# Antibody Fv mutations against Chlorobaculum tepidum acylphosphatase

The Fv covers a stretch of beta sheet on Chlorobaculum tepidum acylphosphatase, along with nearby loops and the C-terminal tail. This surface mixes exposed hydrophobic side chains with charges of both signs. All structures here are computed models, and the binding outcomes drawn from them are predictions rather than measurements.

Target sequence: MTEKRVHIIVSGLVQGVGFRMFVLREASARSLSGWTRNLPDGTVEVEAQGDSGRVDELIRQIRIGPSRSSVTSIKVKEIEVDTSCREFRILT

Starting Fv: VH: QVQLVQSGAEVKKPGASVKVSCKAFGYTFTDYYIHWVRQAPGQGLEWVGWIEIDYGIIKYAQKFQGRVTMTRDTSISTAYMELSRLRSDDTAVYYCARQLIYHSGFRIDVWGQGTMVTVSS VL: DIQMTQSPSSVSASVGDRVTIACRASQDIGNYFNWYQQRPGKAPQLLIYAADRLQSGVPSRFSGSGSGTDFTLTINSLQPEDFATYYCQQTESETVTFGGGTKLEIK

Predicted complex (target, then binder):
């Protein structure tokens, strides 16, 4: 019921390992909106919005990552909710 | 009031460098990207690059790779763009503009007033 | 890079007219798309973000529509201050591309 939006930076061996597709699947399964993309420094950036509990579940999955990844750190910040967001998308 | 204030007009000779500053007011500087966009006289908007302020992550347009450097000083809420080996077709108004990191749509919502850079022999 | 093709490059219209400006992306960008207005001698200003959301302070006579590859800006009942150049922009990629612009001139 209570919505929140988060900004996440994921560090480690997280690019070229299917991480963004993993995030897309986990977010979509929880009916979350937002996006994920690779950043030039080798990190993965995520914004996710929806039910607060489901956002927290997504964060737990991101800390694990797909089997080929190695997550060394994650930085999470709660940010302002955005009503224009309807789907979860991989950005380029 | 949220605003971006840029340094004054510059006149340069070919081969020189120019460094344009962009000082942010009225918001948390580290929560945003700063874009640099230029506009030659009578022409459209041309993206030069962006810098993500908190982490200092940069992306340059390929056309400028090797000639442009974007930096920031978070202690004075100021972003900088330096363009080297100037040529006459670098004559343009250079804008800085902020992009919301933390909102969907990646909207560039506030623009500086622009800095005219004239490159002439 | 994602190419943004604007049409027409210019349009002449009268106060009170309805004007439509188009922009096409070279690939599906969802609603990661913005419109900007630039009045002569001024910096660009955001009009519409996420394809169809009005930025704060923008008059309701402006509207945006479209998704995927084809986008439209509509100005209902054109006002004197609307004579400007309009730019589209994709926000789906980490590299930014603008359309070439559409100049709206008074007839």
């Amino acid at each position: 019921m209570t919505e929140k939006r988060v900004h996440i930076i994921v560090s480690g061996l997280v690019q070229g390992v299917g991480f963004r597709m993993f995030v897309l699947r986990e977010a979509s399964a929880r009916s979350l909106s937002g996006w994920t993309r690779n950043l030039p420094d080798g990190t993965v950036e995520v914004e996710a919005q929806g039910d607060s509990g489901r956002v927290d579940e997504l964060i737990r999955q991101i800390r694990i990552g797909p089997s080929r990844s190695s997550v060394t750190s994650i930085k999470v910040k709660e940010i302002e909710v955005d009503t224009s967001c309807r789907e979860f998308r991989i950005l380029t | 009031q949220v605003q971006l204030v840029q340094s004054g007009a510059e006149v340069k000779k070919p081969g020189a460098s120019v460094k344009v500053s962009c000082k942010a007011f009225g918001y948390t500087f580290t929560d945003y990207y700063i874009h640099w966009v230029r506009q030659a006289p009578g022409q459209g908007l041309e993206w030069v690059g962006w810098i993500e302020i908190d982490y200092g992550i940069i992306k340059y347009a390929q056309k400028f790779q090797g000639r442009v450097t974007m930096t920031r000083d978070t202690s004075i809420s100021t972003a900088y763009m330096e363009l080297s080996r100037l040529r006459s077709d670098d004559t343009a108004v250079y804008y800085c503009a902020r992009q919301l990191i933390y909102h969907s749509g990646f909207r560039i919502d506030v623009w500086g007033q622009g800095t005219m850079v004239t490159v002439s022999s | 890079d994602i190419q943004m093709t604007q049409s027409p490059s210019s349009v002449s219209a009268s106060v009170g007219d309805r004007v439509t400006i188009a922009c096409r992306a070279s690939q599906d960008i969802g609603n990661y798309f913005n419109w900007y207005q630039q009045r002569p001698g001024k910096a660009p200003q955001l009009l519409i973000y996420a394809a169809d959301r009005l930025q704060s302070g923008v008059p309701s006579r402006f509207s945006g529509s479209g998704s995927g590859t084809d986008f439209t800006l509509t100005i209902n009942s054109l006002q004197p201050e609307d004579f400007a150049t309009y730019y589209c922009q994709q926000t789906e990629s980490e590299t930014v591309t603008f359309g070439g612009g559409t100049k709206l001139e008074i007839k």

Numbering runs sequentially along each chain and follows no antibody scheme.

At the start, heavy-chain D31 and D54 form salt bridges with target K77 and K75, and heavy-chain Y33 hydrogen bonds to target R37 and E45. Heavy-chain Y55 lies against target I9 and K75, and heavy-chain F106 against target W35, R37 and L91. Light-chain D28, Y32, E92 and E94 hold the target's tail at R89, L91 and T92.

## Trial 1: light-chain Y32V and S93Y

This pair is predicted to bind more weakly than the starting Fv, which remains the working design. Beforehand, the light-chain Y32 ring in CDR-L1 rests on target R89 and L91, while light-chain S93 in CDR-L3 only grazes target T92. The mutant cannot be placed reliably, so its contacts are unknown. Valine may be too short to replace the ring, but either mutation could be responsible.

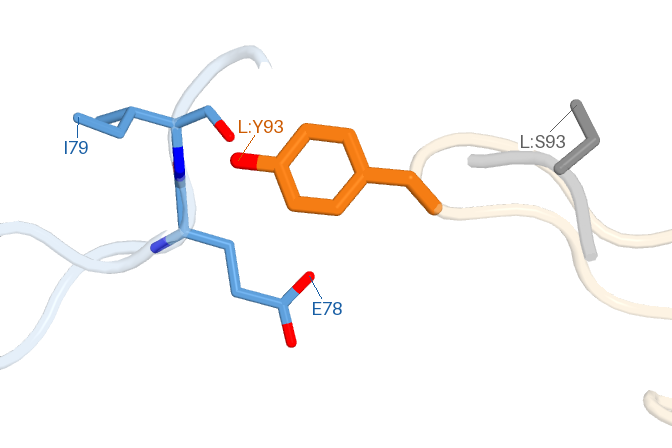
Light-chain S93Y near target E78 and I79, with the old binder laid onto the new pose, the old side chain gray, the new one orange and target residues blue. Throughout, dashed lines are the polar contacts of just the one model drawn; the description keeps to bonds found in a majority of the models.

## Trial 2: heavy-chain F106M, light-chain Y32F and E92Q

The triple mutant scores below the working design and is dropped. All three original side chains touch target L91, and light-chain E92 also forms a salt bridge with target R89. The mutations remove a ring, a hydroxyl and a negative charge from this cluster. The new pose is too uncertain to show which loss matters.

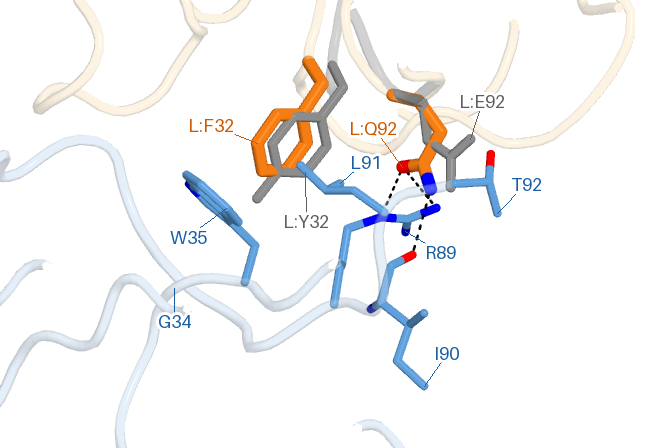
Light-chain E92Q and Y32F with target W35, R89, L91 and T92.

## Trial 3: heavy-chain E52L and H103G

With these mutations the Fv is predicted to bind far more tightly, and it becomes the working design. In CDR-H2, E52 has no stable target partner, whereas leucine brushes target I9, L39 and E45. In CDR-H3, H103 only skims target R5, E47, E80 and D82, whereas glycine makes a backbone hydrogen bond to target E47. Light-chain N31 and Y32 also gain contacts with target R86 and W35, respectively.

Leucine plausibly removes an unwelcome negative charge near target E45, and glycine may let the loop settle closer to the sheet. Their contributions are not separated.

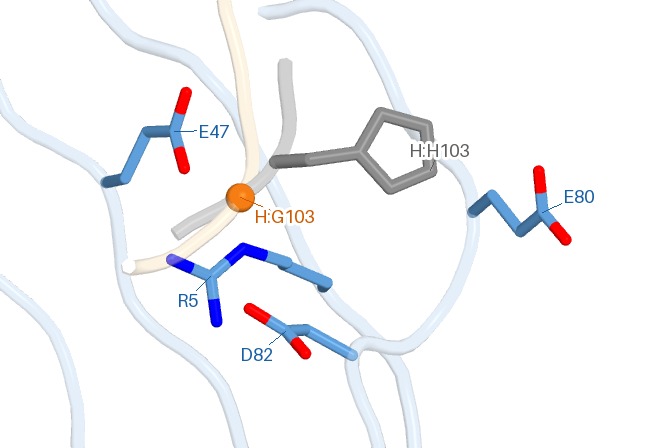
Heavy-chain H103G with target R5, E47, E80 and D82.

## Trial 4: heavy-chain I101L

Predicted binding is essentially unchanged, and the mutation is not kept. Both isomers lean on target H7 from CDR-H3. Neighboring heavy-chain Y102 gains contacts with target H7 and K77 but loses its backbone hydrogen bond to target E47, and some CDR-H2 contact with target L39 and P40 disappears. These gains and losses may cancel.

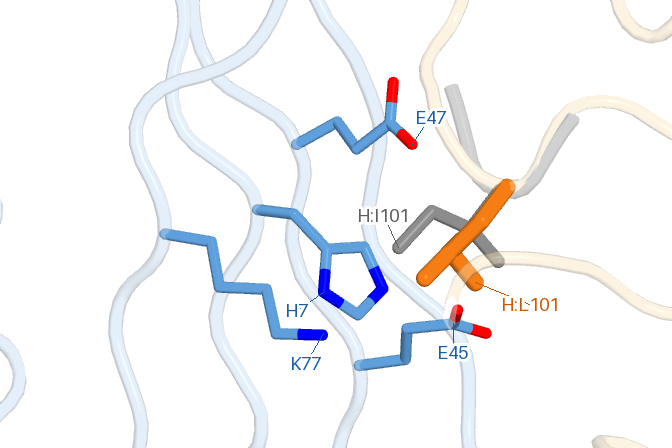
Heavy-chain I101L with target H7, E45, E47 and K77.

## Trial 5: heavy-chain I101L and Y102R, light-chain E94L

This combination is expected to be a stronger binder, and all three mutations are carried forward. Light-chain E94, by now only loosely in touch with the target, gives way to a leucine that lies along target R37 and makes a backbone hydrogen bond with target T92. Heavy-chain L101 loses the contact with target H7. Heavy-chain R102 merely brushes target E47 and I79, which the tyrosine engages more fully.

The contacts point toward light-chain L94, whose nonpolar side chain suits the aliphatic stem of an arginine, but no variant tests it alone.

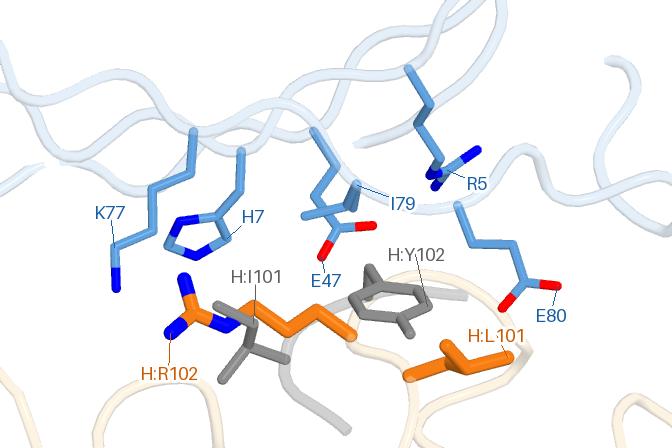
Heavy-chain Y102R and I101L with target H7, E47, I79 and E80.

## Trial 6: heavy-chain Y33K and light-chain E92V

Together these are predicted to diminish binding sharply, and neither is kept. Heavy-chain Y33 in CDR-H1 hydrogen bonds to target R37 and E45, whereas lysine puts a positive charge beside that arginine. Light-chain V92 still touches target L91 but lacks the glutamate's salt bridge to target R89 and hydrogen bond to target T92. The salt bridge from light-chain D28 to target R89 also goes. Repulsion on the sheet and a looser hold on the tail could both contribute.

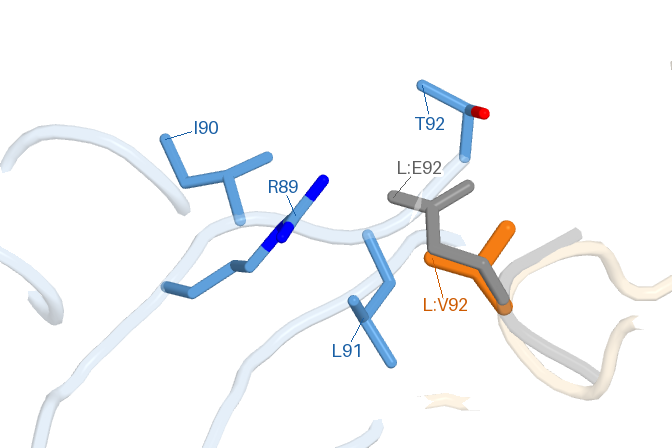
Light-chain E92V with target R89, I90, L91 and T92.

## Trial 7: heavy-chain F106I

By the model, the isoleucine variant is less likely to bind, so phenylalanine stays. Its ring spans target W35, R37 and L91, while isoleucine reaches only W35. Light-chain D28 also loses its bonds to target R89, and light-chain Y32 parts from target W35. A shorter, branched side chain apparently cannot fill this patch where the two chains meet the target.

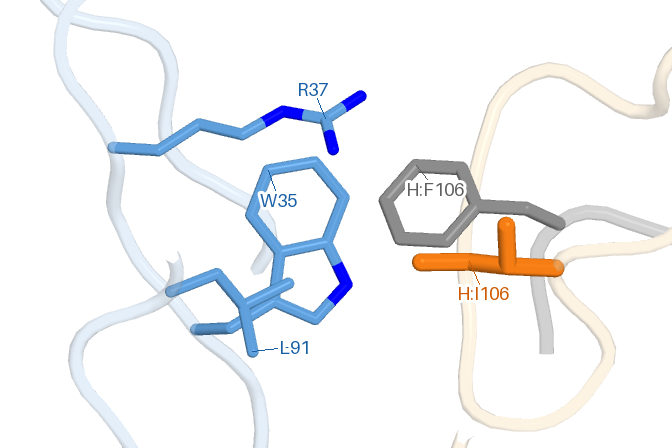
Heavy-chain F106I with target W35, R37 and L91.

## Trial 8: heavy-chain G56D and I108A

The pair scores above the working design and is adopted. Neither position 56 in CDR-H2 nor position 108 in CDR-H3 has a lasting target contact before or after. Heavy-chain S104 gains a hydrogen bond to target S84, which could reflect a change in loop shape, but the contacts do not otherwise explain the result.

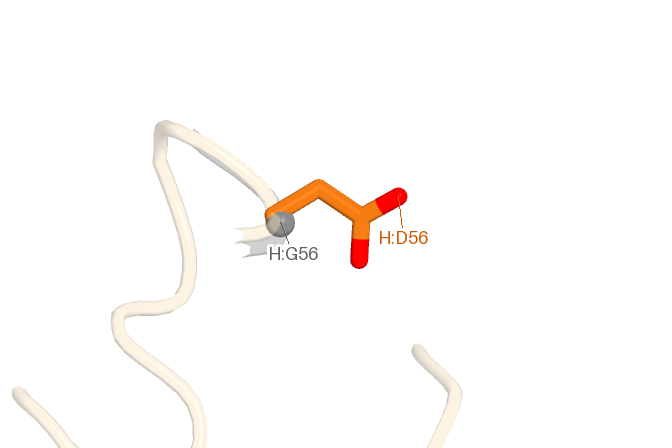
Heavy-chain G56D, with no target residue near enough to draw.

## Trial 9: heavy-chain I34M and light-chain T91S

This variant scores about level with the working design, which is retained. Old and new side chains alike stay out of steady contact with the target. Heavy-chain L101 and R102 trade partners, the leucine moving from target H7 to E80 and the arginine going the other way. This suggests that CDR-H3 has more than one comparable arrangement.

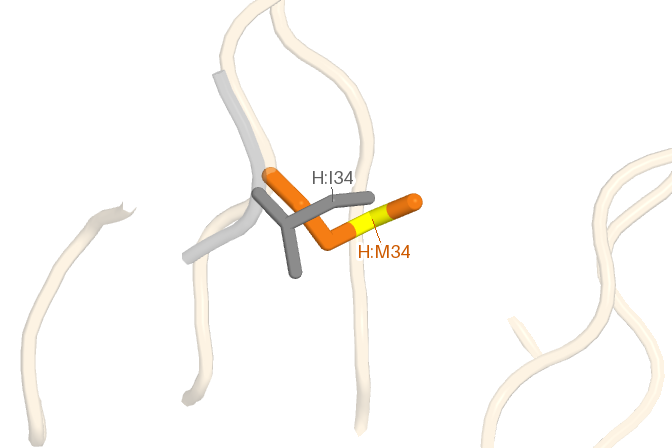
Heavy-chain I34M, with no target residue within drawing range.

## Trial 10: heavy-chain Y55I

Isoleucine here is expected to make a weaker binder and is set aside. The CDR-H2 tyrosine covers target H7, I9 and K75, while its replacement finds no consistent partner. Other CDR-H2 residues gain contacts, but heavy-chain T30 and D31 lose their bonds to target K77, as does heavy-chain Y33 with target E45. The broad ring probably helps seat both loops on the sheet.

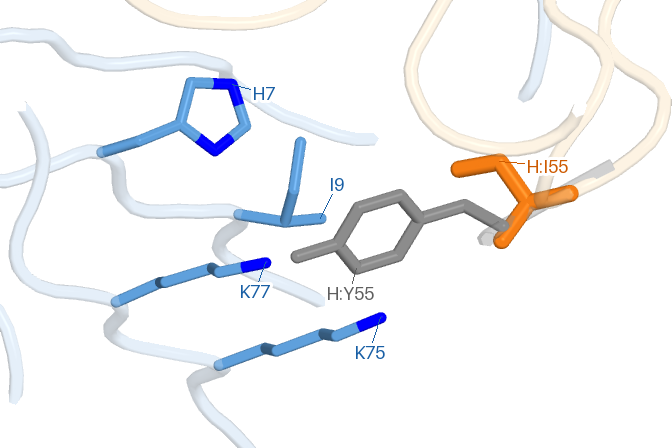
Heavy-chain Y55I with target H7, I9, K75 and K77.

## Trial 11: heavy-chain L101N and light-chain Q27Y

The double mutant is predicted to bind more weakly, leaving the working design unchanged. Heavy-chain L101 sits against target H7, whereas asparagine contacts target D82 and hydrogen bonds to the backbone of target V81. Light-chain Y27 meets target T92 more fully than glutamine does. However, heavy-chain R102 loses its salt bridge to target E80, and heavy-chain F106 leaves target W35. A polar residue at 101 may pull CDR-H3 out of place, though the light-chain mutation could also contribute.

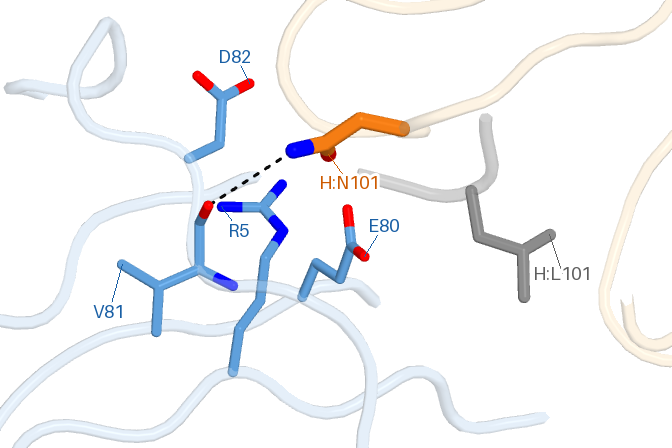
Heavy-chain L101N with target R5, E80, V81 and D82, the old binder laid onto the new pose.

## Trial 12: heavy-chain L101I and G103H

Restoring these two starting residues is predicted to diminish binding, so leucine and glycine remain. Isoleucine keeps the contact with target H7. Histidine keeps the backbone bond to target E47, adds contacts with target R5, G34, W35 and C85, and hydrogen bonds to the backbone of target R86.

These richer contacts do not explain the decline. Since the isomers at 101 score alike in trial 4, histidine is the likelier cause, perhaps because its bulk strains the loop.

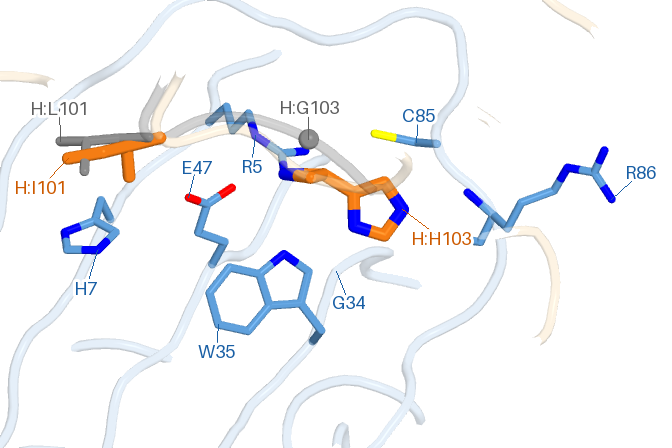
Heavy-chain G103H and L101I with target R5, H7, W35, E47 and R86.

## Trial 13: heavy-chain F106W

Tryptophan scores below phenylalanine and is not adopted. It touches the same target residues, W35, R37 and L91. Some heavy-chain contacts are gained elsewhere, while light-chain E92 loses its packing against target R89. The contacts offer no clear cause, but alongside F106I the result suggests a site fitted to the size and shape of a phenyl ring.

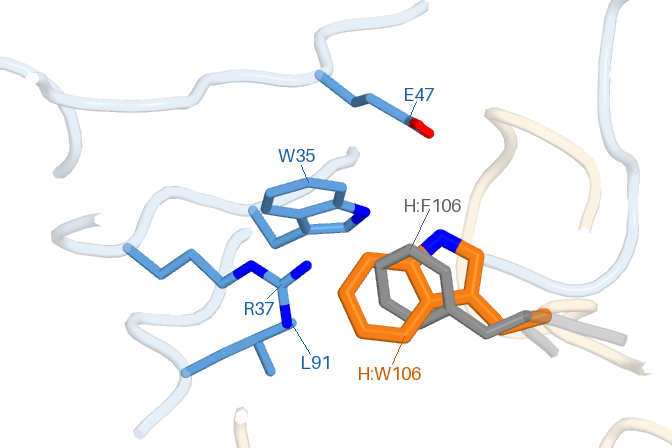
Heavy-chain F106W with target W35, R37, E47 and L91.

## Trial 14: heavy-chain R107G

This mutation is predicted to boost binding slightly and joins the working design. Neither residue holds a steady contact with the target. Light-chain L94 gains contact with target P40, while heavy-chain S104 loses its hydrogen bond to target S84. The small benefit is presumably indirect, through the charge or flexibility of CDR-H3.

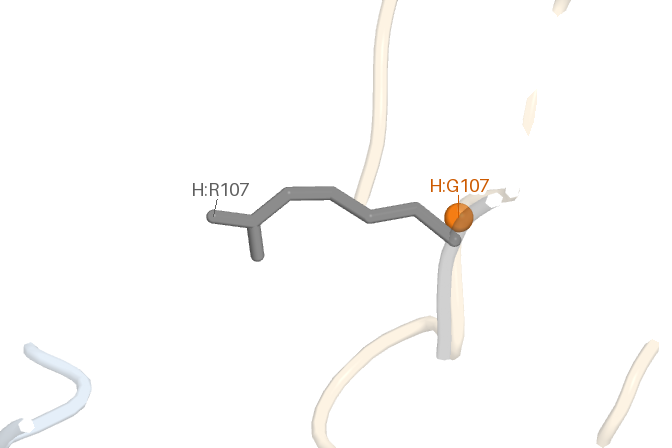
Heavy-chain R107G, with no target residue close enough to show.

## Trial 15: heavy-chain R102Y, G103H and S104T

The model finds this variant less likely to bind, and it is not kept. Position 102 shifts from target E80 and D82 to target I79. Histidine at 103 only grazes target D82 and lacks glycine's backbone bond to target E47. Threonine at 104 keeps the backbone bond to target D82 and adds hydrogen bonds to target D82 and R86. Losing the E47 bond, or a positive charge beside the acidic loop, may outweigh these additions.

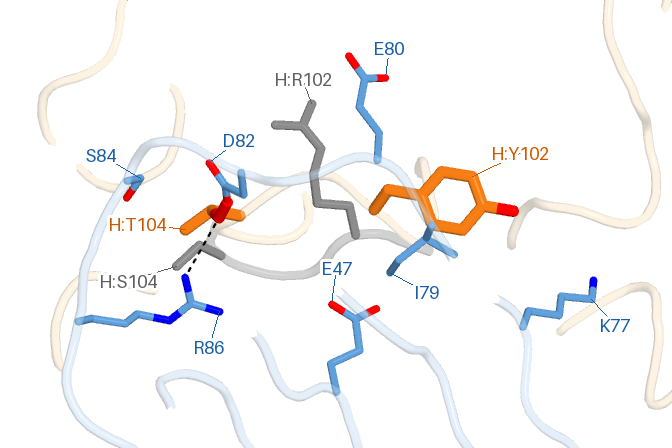
Heavy-chain R102Y and S104T with target I79, E80, D82, S84 and R86.

## The resulting design and what the predictions favor

The best design comes from trial 14 and is predicted to bind far more tightly than the start, with a confidently modeled interface. It carries heavy-chain E52L, G56D, I101L, Y102R, H103G, R107G and I108A, plus light-chain E94L.

Final Fv: VH: QVQLVQSGAEVKKPGASVKVSCKAFGYTFTDYYIHWVRQAPGQGLEWVGWILIDYDIIKYAQKFQGRVTMTRDTSISTAYMELSRLRSDDTAVYYCARQLLRGSGFGADVWGQGTMVTVSS VL: DIQMTQSPSSVSASVGDRVTIACRASQDIGNYFNWYQQRPGKAPQLLIYAADRLQSGVPSRFSGSGSGTDFTLTINSLQPEDFATYYCQQTESLTVTFGGGTKLEIK

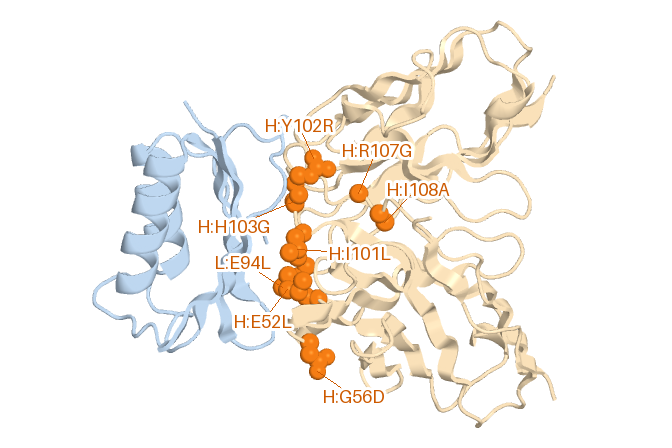
The final complex, with the target pale blue, the binder pale orange and side chains that differ from the start as orange spheres.

The clearest preferences, each tested by single mutations, are for two aromatic residues. The predictions favor heavy-chain Y55 over isoleucine against target H7, I9 and K75, and heavy-chain F106 over both isoleucine and tryptophan against target W35, R37 and L91.

Around these rings, the favored designs give the target's basic residues polar or acidic partners. Heavy-chain Y33 bridges target R37 and E45, heavy-chain D31 and D54 pair with target K77, and light-chain D28 and E92 pair with target R89. Light-chain Y32 adds a ring over target W35, R89 and L91.

On the less direct evidence of combined mutations, the predictions favor leucine at heavy-chain 52 and light-chain 94. In CDR-H3 they favor an aliphatic residue at 101 by target H7, arginine at 102 by target E80 and D82, and glycine at 103 against target E47. Small residues at heavy-chain 107 and 108 and aspartate at heavy-chain 56 may help indirectly.

The same kind of evidence argues against lysine at heavy-chain 33, histidine at heavy-chain 103, and replacing light-chain Y32 or E92. Added contacts alone are a poor guide, since several CDR-H3 variants gain them and are still predicted to bind more weakly.